# A helical minibinder against ribosome-binding factor A

The binder covered a mixed surface on ribosome-binding factor A from Chloroflexota: an acidic helix bearing a tryptophan, a neighboring loop and strand, and a hydrophobic patch near the C-terminus. Two helices of the 65-residue minibinder lay across it.

Target sequence: MDDRRIKKINDLLQEELGWLITTELKDPRLSLLLTVTKVISNKDLKSAKIMVSVMGSPEEQQNAIKALNDASGYIHNELKSKIRLRYLPYLKFLLDDSIDNLINLPNTAD

Starting binder: SSRAERILRELEEIKEKNASLRERLKKVKEKMEKGEDPEENKKKMEELRKEKREIHKEFIKLIAQ

In silico complex, binder last:
């Protein structure tokens, strides 16, 4: 599969996951500001890493990531019903700490 | 620093927009579940989705600086 097609799939997943998390997941650990910042699919499209930024304490961030991974099977099934992909990768959610790096960099003048 | 303070202020603004969006989504979804005004509420859902896209763009632009 070429890079251009993988990028289109990643963009589609980013959009649909962002909306699904906002509208369909009721877990209170997911009530914080959550943003899917990047989707990285394997070349074979069997799995994808979903980078998620969470505005909260380190504990709240970890709880949110755990909630997403606990729900990953449900999320996968909901995505299958909403988008037409021949292969839909299984999802692993990982914390994106770019906000923390941006505002909490030690000894860095900006 | 003044840059970090600006970023935090903009993040708080985005957080407030997202919270307001989530409350309006909850109300529209409740009406749709009751079967109220199905065409109007479908249009409201589409508008809220467009608003979410704009919030997402604001966030991505902020963290990319």
């Amino acid at each position: 599969m070429d890079d251009r097609r993988i990028k289109k799939i990643n963009d589609l997943l980013q959009e649909e996951l962002g909306w699904l998390i906002t509208t369909e997941l009721k877990d209170p650990r997911l009530s914080l500001l959550l943003t899917v910042t990047k989707v990285i699919s394997n070349k074979d499209l069997k799995s994808a890493k979903i980078m998620v930024s969470v505005m909260g304490s380190p504990e709240e961030q970890q709880n949110a990531i755990k909630a997403l991974n606990d729900a990953s099977g449900y999320i996968h099934n909901e995505l299958k019903s909403k988008i037409r992909l021949r292969y839909l990768p299984y999802l692993k959610f990982l914390l994106d700490d770019s906000i923390d790096n941006l505002i909490n960099l030690p000894n860095t003048a900006d | 620093s003044s840059r970090a303070e600006r970023i935090l202020r903009e993040l708080e603004e985005i957080k407030e927009k997202n919270a307001s969006l989530r409350e309006r989504l909850k109300k529209v979804k409740e009406k749709m579940e009751k079967g109220e005004d199905p065409e109007e509420n479908k249009k409201k859902m589409e508008e809220l989705r467009k608003e979410k896209r704009e919030i997402h763009k604001e966030f991505i632009k902020l963290i990319a600086q």

Nothing here was measured: the complexes were predicted, and effects on binding were estimated from their modelled interfaces. Each candidate carried one change to the binder and was compared with the reference, the best design up to that point.

## The acidic helix and the binder's first helix

Changing arginine 49 to lysine was predicted to weaken binding. From the binder's second helix, Arg49 had formed salt bridges with the target's Glu15 and Glu16 while resting against Trp19. Lysine kept Glu16 and Trp19 but lost Glu15, probably because its single amino group spans two carboxylates less easily than a guanidinium does.

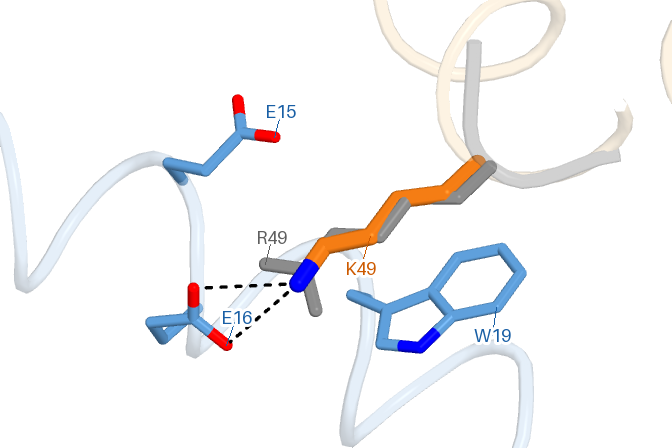
Arginine 49 to lysine beside Glu15, Glu16 and Trp19, with the old side chain gray, the new one orange and target residues blue. Only one of the repeated predictions is pictured each time, with dashes for its possible hydrogen bonds; some don't hold up in repeat predictions, and the text doesn't count them.

With glutamate 12 changed to isoleucine, computed binding went down. Both side chains, on the first helix, only grazed the target's Met55, so the added hydrophobicity found little to bury against. The contacts did not explain the loss.

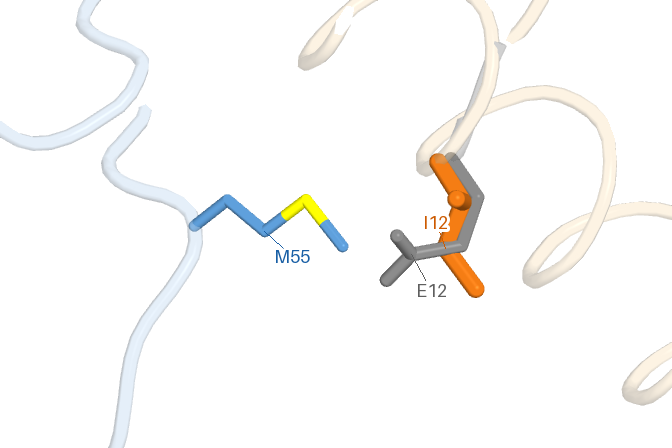
Glutamate 12 to isoleucine near the target's Met55.

Arginine 49 to alanine made predicted affinity fall sharply, and the complex could no longer be modelled with confidence. A methyl group can neither pair with the target's glutamates nor cover Trp19, which suggested that Arg49 helped anchor the binder.

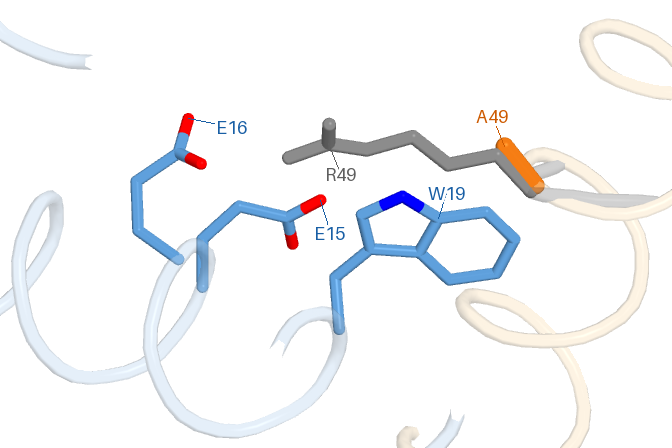
Arginine 49 to alanine, laid onto the earlier pose, with the target's Glu15, Glu16 and Trp19.

## The hydrophobic patch and adjoining strand

Leucine 8 to isoleucine left computed binding essentially unchanged, and the starting design remained the reference. Either isomer packed against the target's Ile103, so this first-helix site seemed indifferent to where the side chain branched.

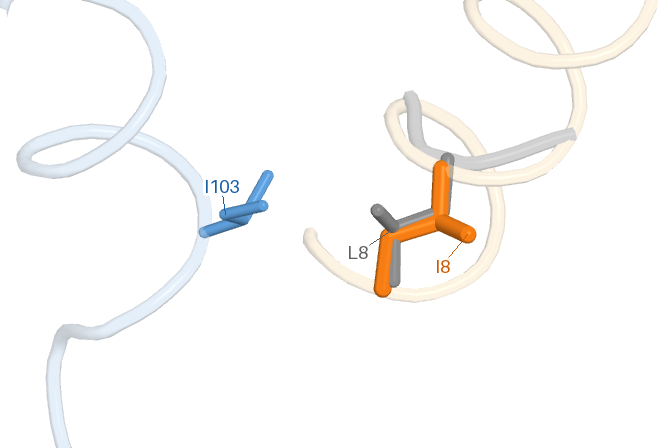
Leucine 8 to isoleucine beside the target's Ile103.

Isoleucine 63 to leucine was predicted to strengthen binding, and this candidate became the reference. Near the end of the second helix, isoleucine had touched the target's Ile99; leucine reached Ser98 as well. Other contacts shifted in both directions, including a new hydrogen bond from the binder's His56 to the target's Thr35, so the benefit may have come partly from the helix settling differently.

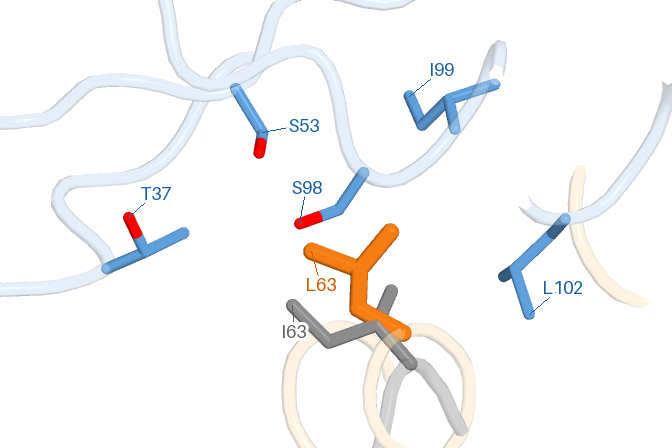
Isoleucine 63 to leucine among the target's Thr37, Ser53, Ser98, Ile99 and Leu102.

When histidine 56 was changed to glutamine, predicted affinity fell. Glutamine preserved the hydrogen bond to Thr35 on the target's strand, but the binder's Arg53, Ile60 and Leu63 lost packing against Glu15, Thr37 and Ser98, respectively. The rigid ring may have seated the second helix better than a flexible amide could.

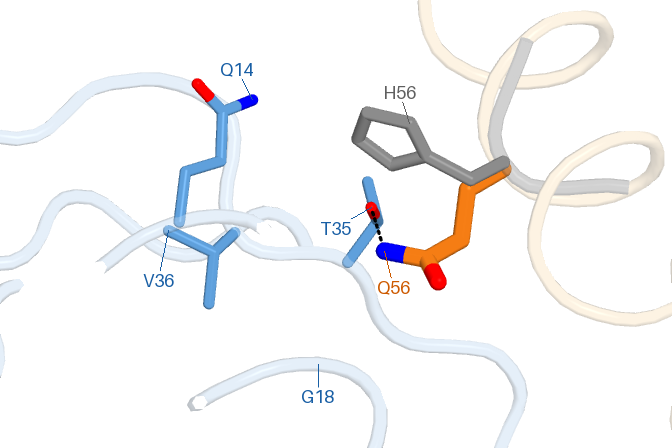
Histidine 56 to glutamine with the target's Gln14, Gly18, Thr35 and Val36.

## Around the target's tryptophan and the interface margins

Computed binding went up with leucine 48 changed to phenylalanine, which was carried forward alongside Leu63. Leucine, on the second helix, had scarcely reached the target's Trp19, whereas the larger ring packed against it, plausibly covering more of the indole. The binder's Lys52 also regained a hydrogen bond to the target's Thr22, although that bond came and went among candidates regardless of outcome.

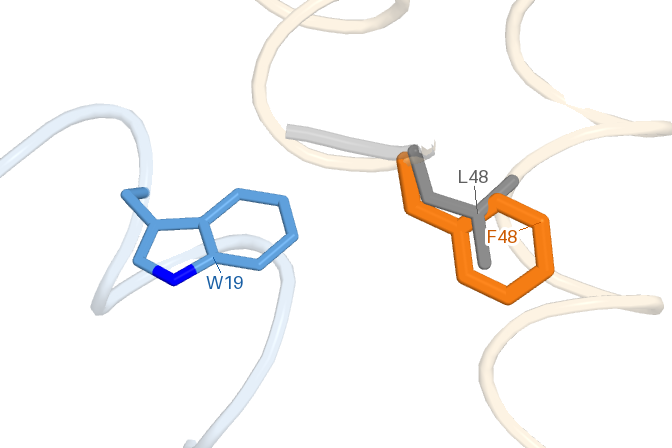
Leucine 48 to phenylalanine beside the target's Trp19.

Alanine 4 to lysine made no appreciable difference to predicted affinity and was not kept. Alanine, near the binder's N-terminus, had no consistent partner, while lysine reached the target's Asn107. Touching a polar residue at the margin apparently added little.

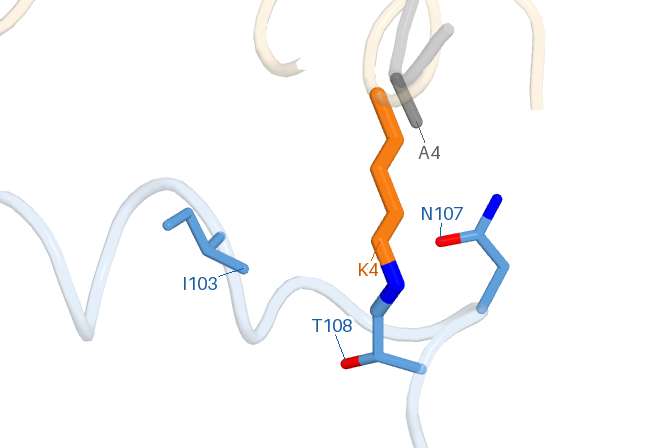
Alanine 4 to lysine near the target's Ile103, Asn107 and Thr108.

Histidine 56 to glutamine, now tested with Phe48 present, was again predicted to impair binding. Glutamine kept the hydrogen bond to the target's Thr35 and also packed against it, and the binder's Phe59 picked up the target's Ser53. These contacts offered no reason for the decline, but histidine had now been preferred in both backgrounds.

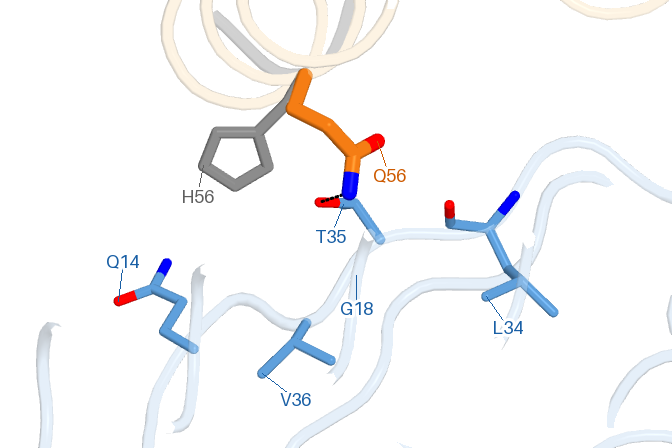
Histidine 56 to glutamine with the target's Gln14, Gly18, Leu34, Thr35 and Val36.

Changing lysine 29 to histidine sent computed binding down. Lysine had reached from the first helix to form a salt bridge with the target's Glu24. Histidine, shorter and mostly neutral, only brushed Thr23 and Lys26, so the missing charge pair was the likely cost.

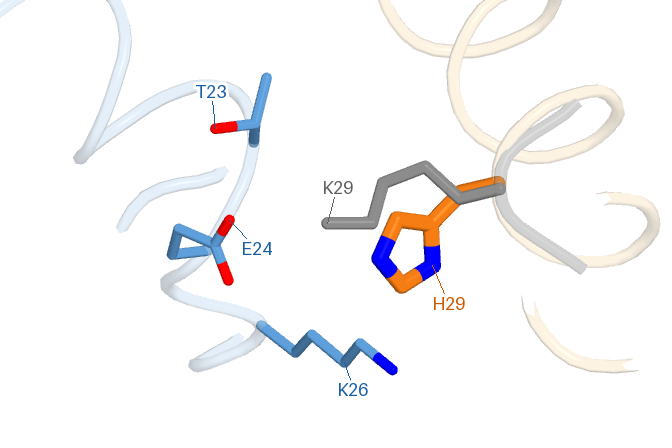
Lysine 29 to histidine near the target's Thr23, Glu24 and Lys26.

## The second helix along the strand and acidic helix

Predicted affinity held about level when phenylalanine 59 became leucine, and the reference kept phenylalanine. The ring had packed against the target's Leu33, Leu34, Thr35 and Ile99. Leucine retained Leu33 and Thr35 and found Met55 in place of the others, suggesting that this site needed hydrophobic bulk more than aromaticity.

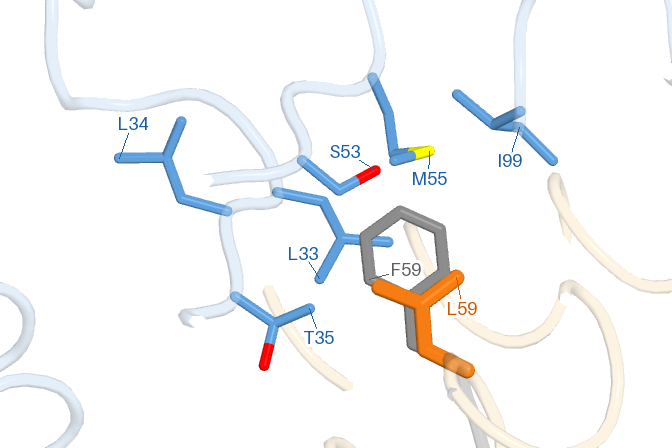
Phenylalanine 59 to leucine among the target's Leu33, Leu34, Thr35, Ser53, Met55 and Ile99.

Isoleucine 60 to phenylalanine was predicted to weaken binding greatly. Both residues packed against Thr37 on the target's strand, and no other contact changed. The ring may have been too bulky there, but the contacts alone did not account for so large a drop.

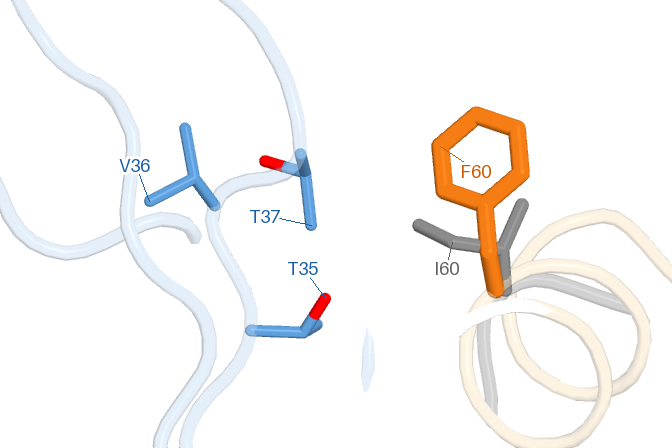
Isoleucine 60 to phenylalanine beside the target's Thr35, Val36 and Thr37.

With lysine 52 changed to tryptophan, predicted affinity rose, and the change joined Phe48 and Leu63 in the reference. Lysine had packed against the target's Trp19 and Thr22 and hydrogen-bonded to Thr22. Tryptophan kept all of that and extended over Glu15 and Gly18, although the binder's Ile60 lost touch with Thr37. Glycine leaves an opening on a helix surface, and the broad indole probably filled it while still offering a hydrogen-bond donor.

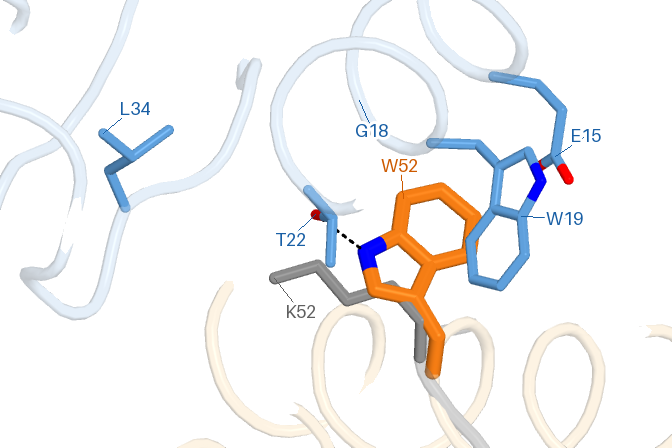
Lysine 52 to tryptophan with the target's Glu15, Gly18, Trp19, Thr22 and Leu34.

Phenylalanine 59 to proline was predicted to impair binding. Of the ring's partners on the target, only Thr35 remained, with Leu33, Leu34 and Ile99 lost. Unlike leucine, proline probably left the site underfilled, and its lack of a backbone NH may have disturbed the helix. New contacts elsewhere, including the binder's Ala4 and Ile7 against the target's Ile103, did not compensate.

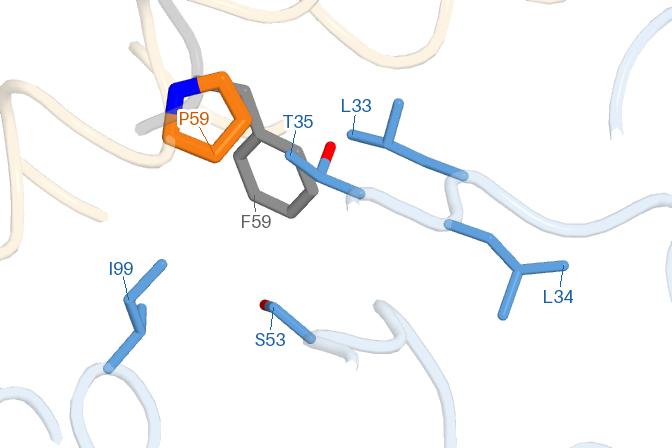
Phenylalanine 59 to proline among the target's Leu33, Leu34, Thr35, Ser53 and Ile99.

Computed binding went down steeply for arginine 53 to tyrosine. Arginine had formed a salt bridge with the target's Glu15; tyrosine merely skimmed Thr35, and the binder adopted a different pose. That charge pair seemed to help fix the binder's orientation.

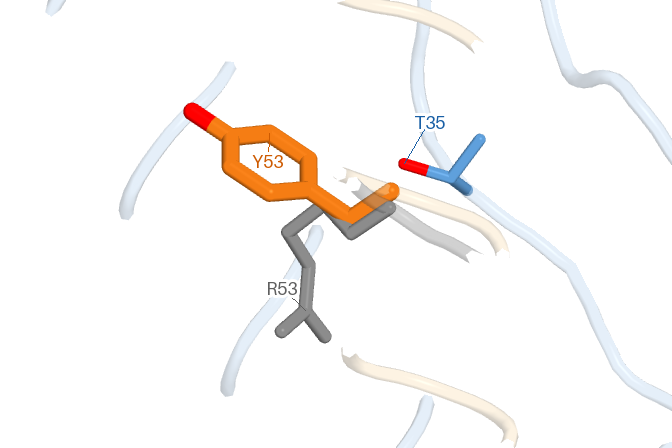
Arginine 53 to tyrosine near the target's Thr35, with the old binder laid onto the new pose.

Arginine 49 to tryptophan produced a large fall in predicted affinity. The indole packed against the target's Trp19 and Thr22 and hydrogen-bonded to Thr22 and the Leu34 backbone, but both salt bridges, to Glu15 and Glu16, were gone. Together with lysine and alanine, this suggested that the position depended on engaging both glutamates.

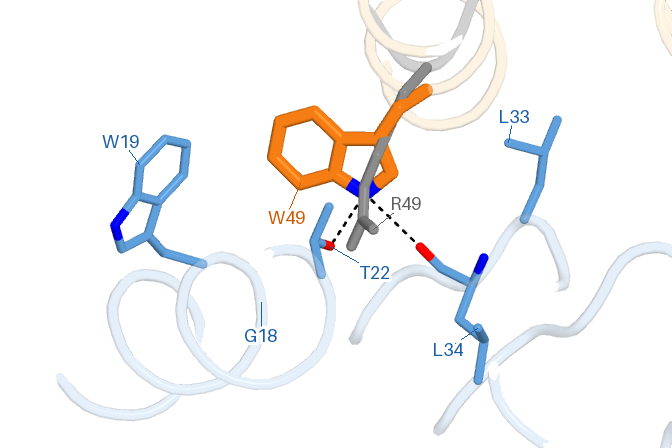
Arginine 49 to tryptophan with the target's Gly18, Trp19, Thr22, Leu33 and Leu34, the old binder laid onto the new pose.

## What the surface asks of a binder

The best design combined Phe48, Trp52 and Leu63. Its modelled interface was confident, and its computed binding was far above that of the starting design. Phe48 was not among its clear contacts, however, so that residue's role after Trp52 arrived remained uncertain.

Final binder: SSRAERILRELEEIKEKNASLRERLKKVKEKMEKGEDPEENKKKMEEFRKEWREIHKEFIKLLAQ

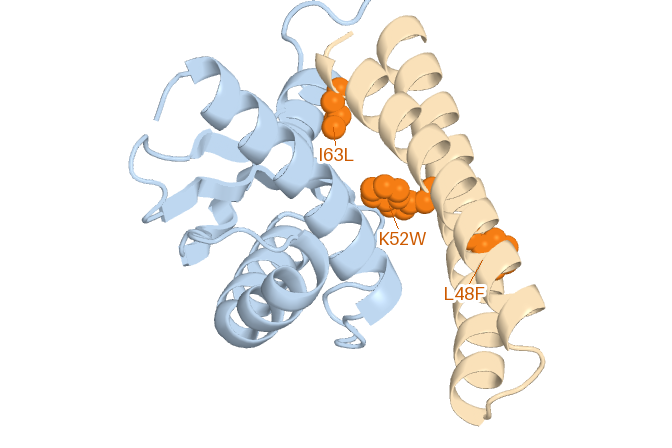
The final complex, with the target pale blue, the binder pale orange and side chains that differ from the start as orange spheres.

The predictions favored positive charges facing the target's acidic helix: binder Arg49 across Glu15 and Glu16, Arg53 at Glu15, and Lys29 at Glu24. Between them, they favored aromatic bulk, with binder Trp52 over the target's Gly18, Trp19 and Thr22, and phenylalanine at binder position 48.

Along the target's strand, the models preferred histidine at binder position 56, a substantial hydrophobe such as phenylalanine or leucine at 59, and isoleucine over phenylalanine at 60. The hydrophobic patch suited aliphatic residues, with leucine at 63 and either leucine or isoleucine at 8. The changes to avoid, by these predictions, were giving up salt bridges, even for aromatic packing, and placing proline at 59; the marginal changes at 4 and 12 brought no computed gain.